# Side-chain changes in a minibinder against a DUF305 protein

The target is a DUF305 domain-containing protein from an unclassified Phenylobacterium. Its site is a mostly helical surface, rich in methionine and interspersed with aromatic and charged side chains.

Target sequence: MHDMAQKTMDMQTKDRAELDKWVQAHAGEQGGQANPFAEMEATMSQKMMAATGANADQTWARKMIEHHQGSIDMSKRVLQDAKDPEIRRMAQKTIDMQTKEIAELQSKLGG

Starting binder, with 74 residues and three helices: MIEELRALKRERMSVKREFEELLKKHGGRPSSETDALYILFNVQLMMKEGEVAKKIYEADPDLETFDEIFSIIA

Folding the sequences together gives this model.
Amino acid sequence: MHDMAQKTMDMQTKDRAELDKWVQAHAGEQGGQANPFAEMEATMSQKMMAATGANADQTWARKMIEHHQGSIDMSKRVLQDAKDPEIRRMAQKTIDMQTKEIAELQSKLGG
Amino acid sequence: MIEELRALKRERMSVKREFEELLKKHGGRPSSETDALYILFNVQLMMKEGEVAKKIYEADPDLETFDEIFSIIA
């Protein structure tokens, strides 16, 4: 998979270009508070560091659960803030996919 | 595959820096919709980091690999 990094960059470049267009179209509106993403990211990182289990596989599962929960929490904030249907659809898709991944990780902890 | 994970993290940090520069230029956040877009884009990168991390761990589940993954994605 030598071009995996290139394919990832191509997808991110497309998404970034679309983000820049949207920001230019909506520039001038003011938000009123501190950057909530930084707080959510710090909370996720703290929970990931603290998550441990009885062995390496359980510790992996518990840390990845916190990572995925962080992405869900951030995506729920997107649903609070965004009105654009495509942005909301992408946020909901992330929540659905990460919820499924958490369930799979939780089943491994039961084993 | 660790280099792929590091590349994704560098891209995510680059996006964060661009967002922070935009905040400075506007004297604060441009809008709640703009905040949502930056959060969403960062979350998409986080998901790709998680997928690559999972593949790395599944291929070589030792403690050194474990620690290196979490030093990057945490």

All structures and binding outcomes here come from computation, and none has been tested in the laboratory.

At the start, the binder's second helix runs across target Leu19, Phe37, Met74 and Met90. Its first helix forms salt bridges with target Arg16 and Glu41, and its third lies against target Trp60. Each step alters the incumbent, the best design so far, and is compared with it.

## 1. Asn42Tyr and Lys55Leu

With Asn42Tyr and Lys55Leu, both in helix 2, predicted binding is much stronger, and the pair is carried forward. Binder Asn42 touches target Phe37, whereas tyrosine also reaches target Met74 and hydrogen bonds to Glu41. A ring tipped with a hydroxyl plausibly suits this mixed surface. Position 55 goes from grazing target Met4 to having no lasting contact, although its share of the gain is not isolated.

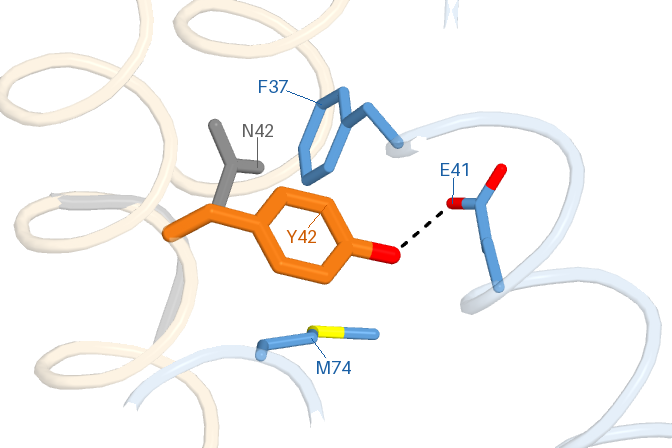
Asn42Tyr, with the old side chain in gray, the new one in orange and target Phe37, Glu41 and Met74 in blue. The close-ups each come from a single predicted structure, whose polar contacts are dashed; a bond that most other predictions lack is treated as absent in the text.

## 2. Phe19Thr

Phe19Thr ranks far worse, so the incumbent stays. The phenylalanine, in helix 1, rests against target Phe37, while threonine makes no persistent contact. The small polar side chain probably leaves that aromatic surface poorly covered.

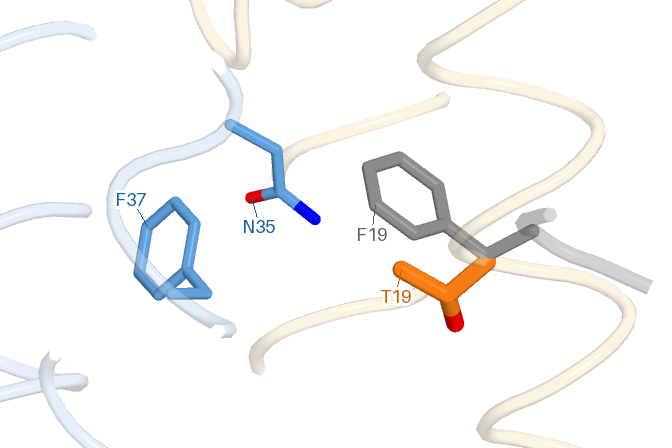
Phe19Thr beside target Asn35 and Phe37.

## 3. Tyr38Leu and Leu63Phe

The modelled interface deteriorates sharply with Tyr38Leu and Leu63Phe, and neither is kept. In helix 2, Leu38 retains the tyrosine's contacts with target Leu19 and Val23 and adds Trp22 and Pro36. In helix 3, position 63 loses a marginal contact with target Ala56. These contacts do not explain so large a drop.

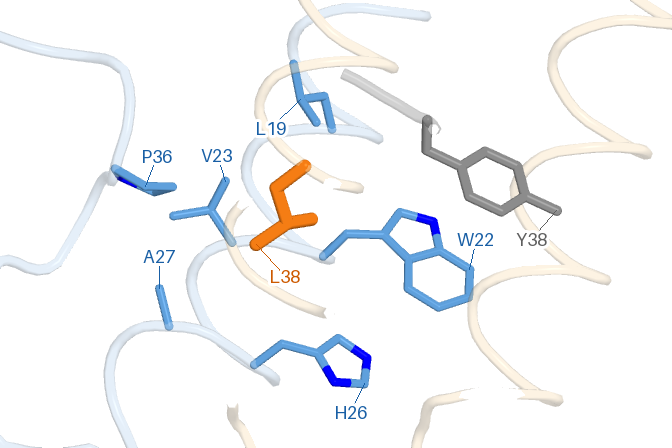
Tyr38Leu near target Leu19, Trp22, Val23 and Pro36, with the old binder overlaid on the new pose.

## 4. Glu33His

Glu33His makes predicted binding much weaker and is discarded. Near the start of helix 2, the glutamate lies against target His26 and Ala82 and hydrogen bonds to the backbone of target Lys83 and Asp84. The histidine variant cannot be placed reliably, so its contacts are unknown. The carboxylate may anchor this end of the helix.

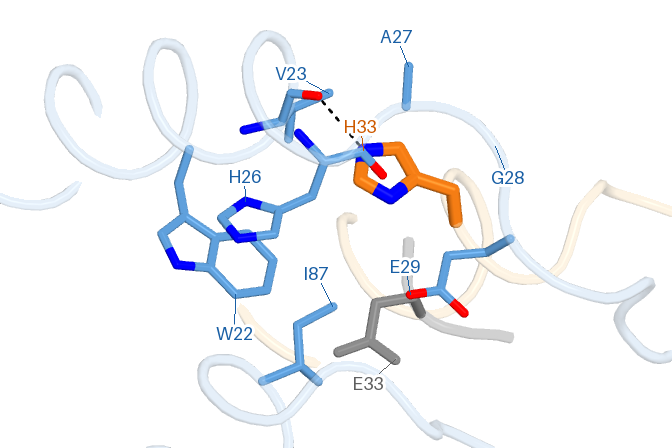
Glu33His with target Trp22, His26, Glu29 and Ile87.

## 5. Phe41Asn

Phe41Asn leaves the ranking about level, and the incumbent stands. This helix 2 position trades contact with target Leu19 for contact with target Thr8. Since a small polar residue serves about as well, the ring appears dispensable.

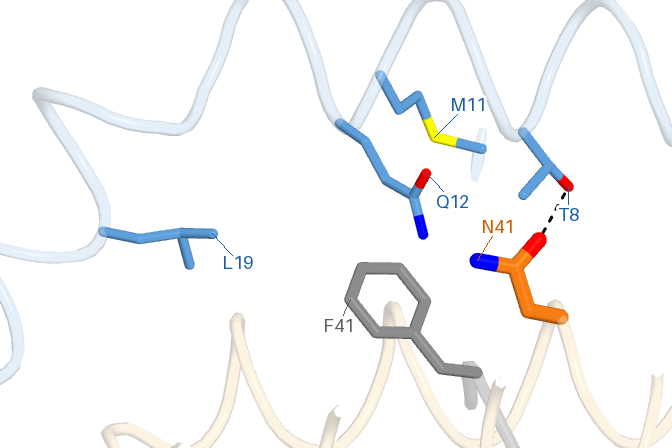
Phe41Asn among target Thr8, Met11, Gln12 and Leu19.

## 6. Tyr38Met and Leu40Trp

Together, Tyr38Met and Leu40Trp rank far worse and are dropped. Binder Met38 leaves target Leu19 and picks up Trp22, His26 and Phe37, while binder Trp40 keeps target Met90 but loses Ile87. The pose shifts, and the salt bridge from binder Glu18 to target Arg16 disappears. Tryptophan may be too bulky here, but as in step 3, removing the tyrosine could also be responsible.

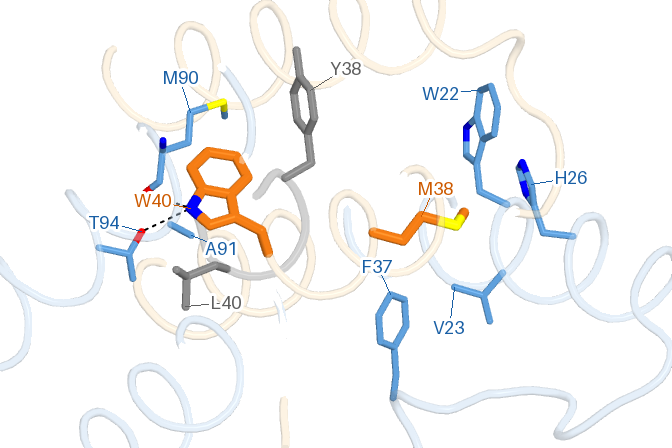
Tyr38Met and Leu40Trp near target Trp22, Phe37 and Met90, with the old binder overlaid on the new pose.

## 7. Tyr42Glu

Predicted binding is much weaker with Tyr42Glu, so tyrosine stays. The packing against target Phe37 and Met74 vanishes, and the hydrogen bond to target Glu41 gives way to a close approach of negative charges. Lost nonpolar contact and repulsion probably both contribute.

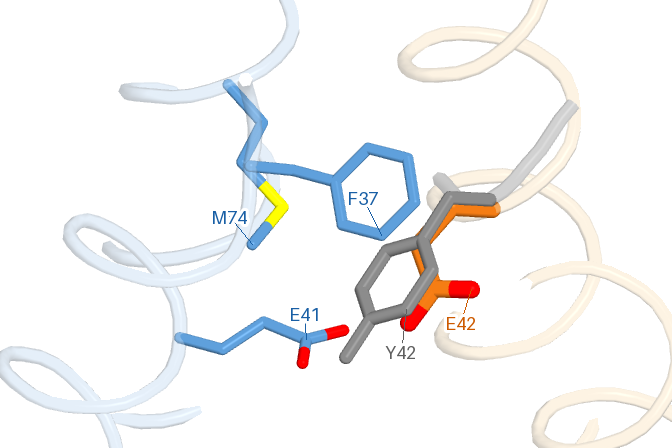
Tyr42Glu facing target Phe37, Glu41 and Met74.

## 8. Glu33Ile and Met47Glu

The variant carrying Glu33Ile and Met47Glu ranks worse and is set aside. Binder Ile33 touches target Trp22 and Asp84, but its side chain cannot hydrogen bond to the target backbone. Further along helix 2, Glu47 hydrogen bonds to target Thr94 and keeps Gln98, but loses the methionine's contact with target Met97. Either loss could account for the result.

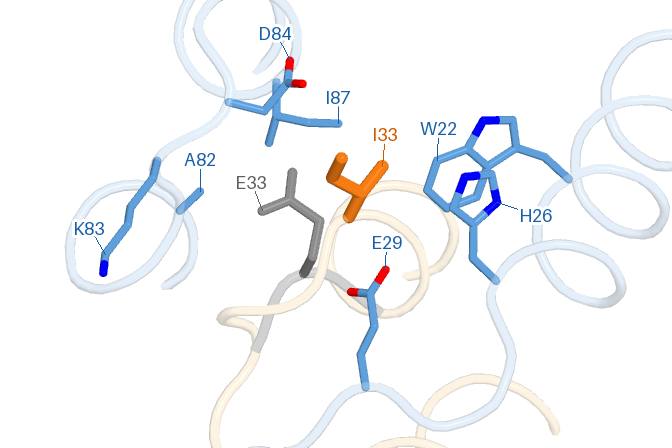
Glu33Ile with target Trp22, His26, Lys83 and Asp84.

## 9. Tyr42Met

With Tyr42Met the modelled interface deteriorates, and tyrosine is again retained. Methionine reaches target Phe37 but misses Glu41 and Met74. The penalty is smaller than for glutamate, which suggests that a nonpolar chain is easier to accommodate here, though it cannot match the ring and hydroxyl.

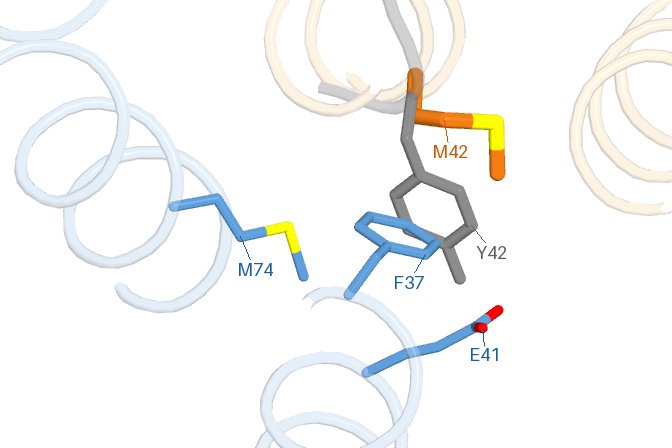
Tyr42Met beside target Phe37, Glu41 and Met74.

## 10. Ala36Ile and Val43Ile

Ala36Ile and Val43Ile weaken predicted binding and are not adopted. Both enlarge helix 2 side chains, yet position 36 loses target Val78 and position 43 loses target Ser71. The binder also shifts, and its Glu18 no longer pairs with target Arg16. A closely fitted face may lack room for the added bulk at one or both positions.

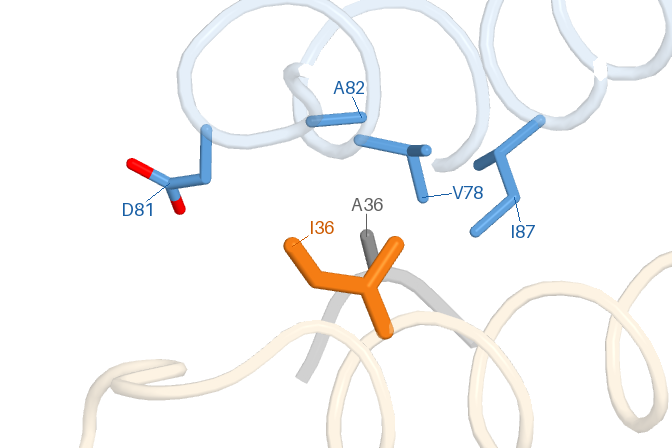
Ala36Ile near target Val78, Asp81, Ala82 and Ile87, with the old binder superimposed on the new pose.

## 11. Glu18Tyr and Phe19Val

Combining Glu18Tyr with Phe19Val ranks worse, leaving the incumbent in place. Binder Tyr18 gives up the salt bridge to target Arg16 and only brushes Asp20. Binder Val19 still meets target Phe37, in a shifted pose. Keeping that nonpolar contact may be why the drop is milder than with threonine, though the two changes cannot be separated.

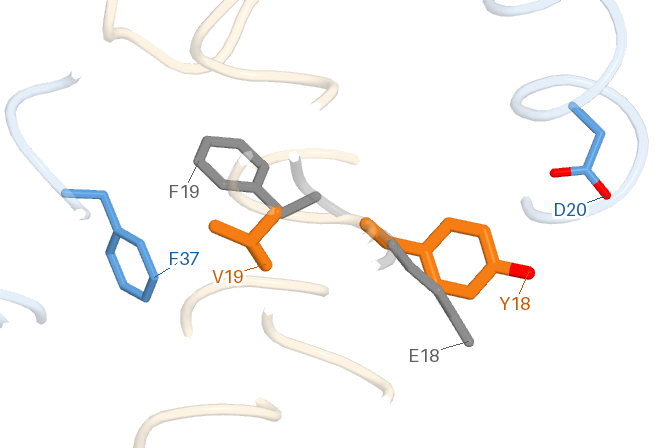
Glu18Tyr and Phe19Val near target Asp20 and Phe37, with the old binder superimposed on the new pose.

## 12. Asp35Thr and Phe41Arg

The modelled interface improves with Asp35Thr and Phe41Arg, and this variant becomes the incumbent. Binder Asp35, early in helix 2, sits near the like charge of target Asp81; threonine removes that pairing and meets target Pro36. Binder Arg41 keeps target Leu19 and adds hydrogen bonding to Gln12. Relief of repulsion, the new polar contacts or both may explain the gain.

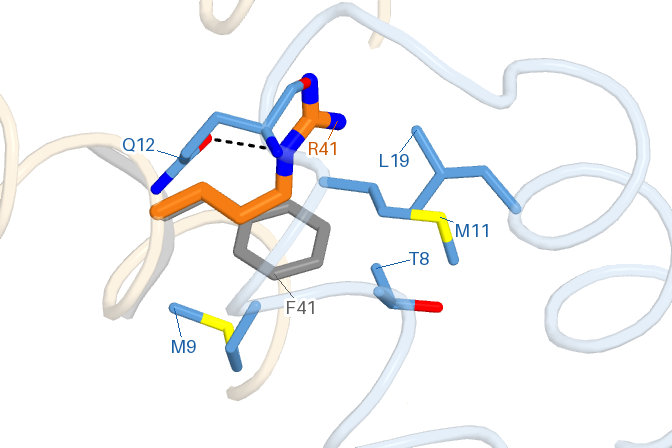
Phe41Arg among target Thr8, Met11, Gln12 and Leu19.

## 13. Ile39Phe

Ile39Phe gives weaker predicted binding and is rejected. At this helix 2 position, the ring gains target Phe37 but loses Pro36 and Val78, and binder Leu37 parts from target Trp22. The compact, branched isoleucine seems to fit the available space better.

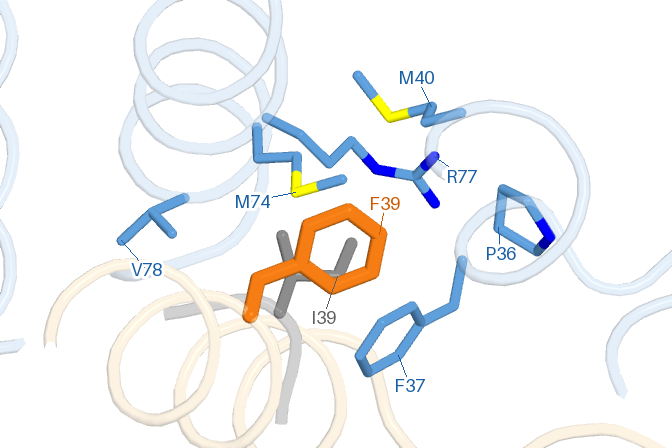
Ile39Phe with target Pro36, Phe37, Met74 and Val78.

## 14. Phe66Ile

Phe66Ile ranks better and is carried forward. In helix 3, isoleucine keeps the ring's contacts with target Thr59, Trp60 and Lys63 and adds Ala56. Binder Tyr57 gains hydrogen bonds to the backbone of target Ala56 and Asp57, although binder Ile73 loses its packing. The smaller side chain may let this region settle more favorably around target Trp60.

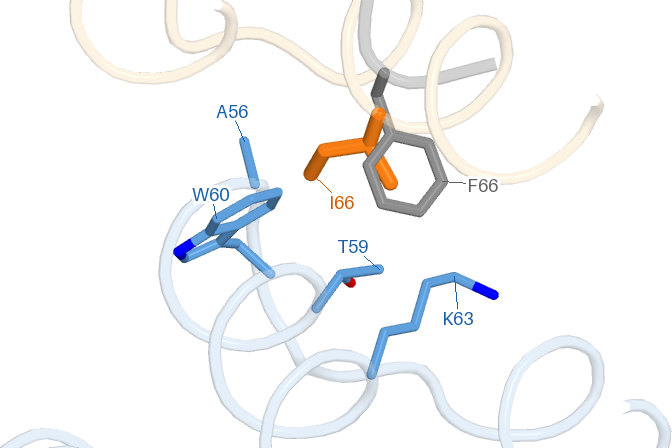
Phe66Ile against target Ala56, Thr59, Trp60 and Lys63.

## 15. Glu20Leu and His26Glu

Predicted binding is essentially unchanged by Glu20Leu and His26Glu, so neither helix 1 change is kept. Binder Leu20 firms up a faint contact with target Asn35, while binder Glu26 loses a faint one with target Val23. These positions appear peripheral, or their effects cancel.

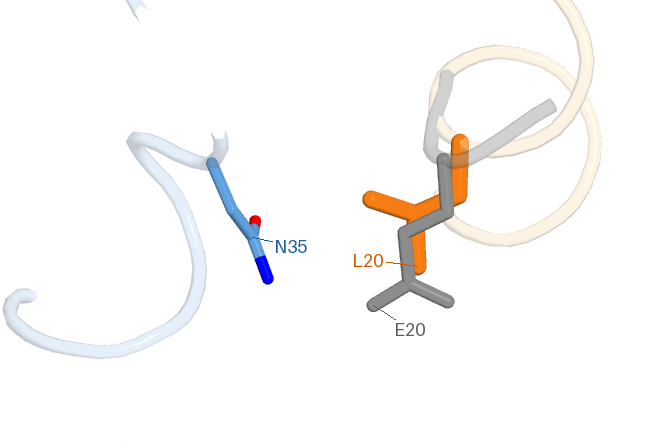
Glu20Leu next to target Asn35.

## 16. Thr34Ile and Ala59Asn

Thr34Ile and Ala59Asn, at opposite ends of helix 2, rank about the same as the incumbent, which stays. Binder Ile34 rests on target Trp22 and Val23, which threonine only skims, and position 59 has no stable contact in either form. Lost packing at binder Gln44 and Leu45 may offset the gain.

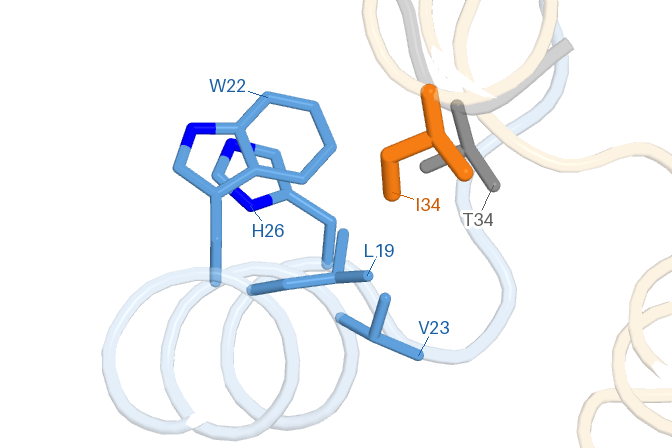
Thr34Ile beside target Leu19, Trp22, Val23 and His26.

## 17. Thr34Glu and Arg41Val

The modelled interface holds steady with Thr34Glu and Arg41Val, and the incumbent is retained. Binder Glu34 lies more fully against target Val23 and His26, while binder Val41 loses the arginine's contacts with target Gln12. This tolerance hints that Asp35Thr matters more in step 12, although the new glutamate could be compensating here.

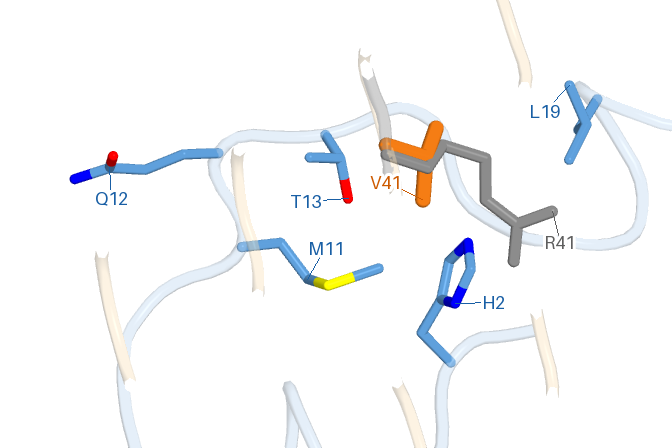
Arg41Val with target Met11, Gln12 and Leu19.

## 18. His26Tyr and Gln44Lys

His26Tyr and Gln44Lys make little difference to the ranking and are not kept. Binder Tyr26 meets target Arg16, which loses its salt bridge to binder Glu18. In helix 2, Lys44 touches target Met90 in place of Met4 and Thr8. Neither that salt bridge nor the glutamine's hydrogen bond to target Thr8 appears essential.

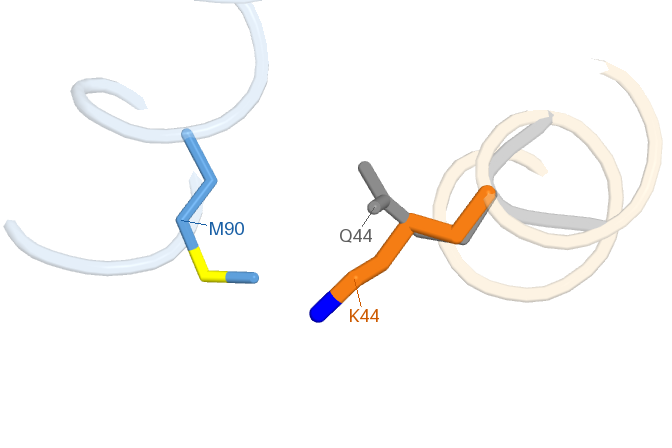
Gln44Lys near target Met90, with the old binder overlaid on the new pose.

## 19. Arg29Lys and Gln44Thr

With Arg29Lys and Gln44Thr, predicted binding stays about the same, and the incumbent remains. Binder Arg29, in a loop, only grazes the target loop from Gly31 to Ala34, and lysine has no regular partner. Binder Thr44 loses target Met4 and Thr8, again suggesting that this edge of the site contributes little.

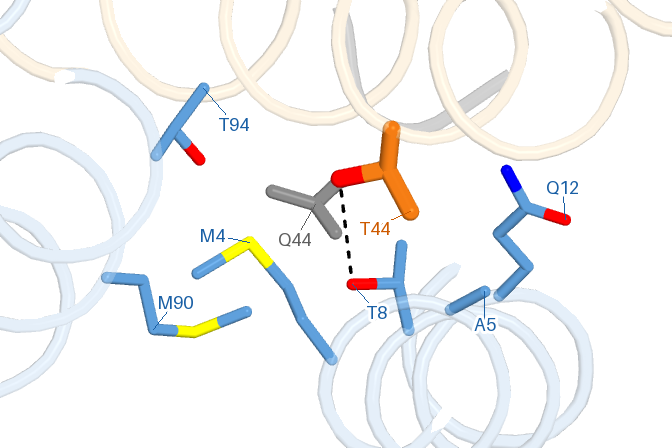
Gln44Thr with target Met4, Thr8, Gln12 and Met90.

## The best design and what the target wants

The best design is the incumbent from step 14, which ranks far better than the start and carries Asp35Thr, Phe41Arg, Asn42Tyr, Lys55Leu and Phe66Ile.

Final sequence: MIEELRALKRERMSVKREFEELLKKHGGRPSSETTALYILRYVQLMMKEGEVAKLIYEADPDLETIDEIFSIIA

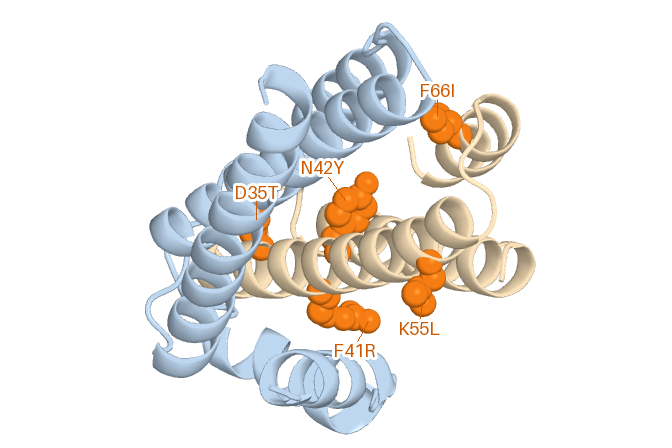
The final complex, with the target in pale blue, the binder in pale orange and side chains that differ from the start as orange spheres.

The predictions favor aromatic cover for target Phe37, supplied by binder Phe19 and Tyr42, with the tyrosine also reaching target Met74 and Glu41. They prefer isoleucine to phenylalanine at binder position 39, near target Val78, and at position 66, beside target Trp60. At binder position 33 they favor glutamate, which hydrogen bonds to the backbone of a target loop.

Evidence from paired changes is less direct. On the binder, it supports a neutral residue at 35, small side chains at 36 and 43, and keeping Tyr38, Leu40 and Met47. Binder positions 20, 26, 29, 34, 41, 44 and 59 tolerate the replacements tried.

The predictions disfavor a negative charge facing target Glu41, and probably Asp81, as well as extra bulk on the closely packed face of helix 2 and small polar residues over target Phe37. Across this series, shape and charge at the center of the site matter more to predicted binding than added contacts at its edges.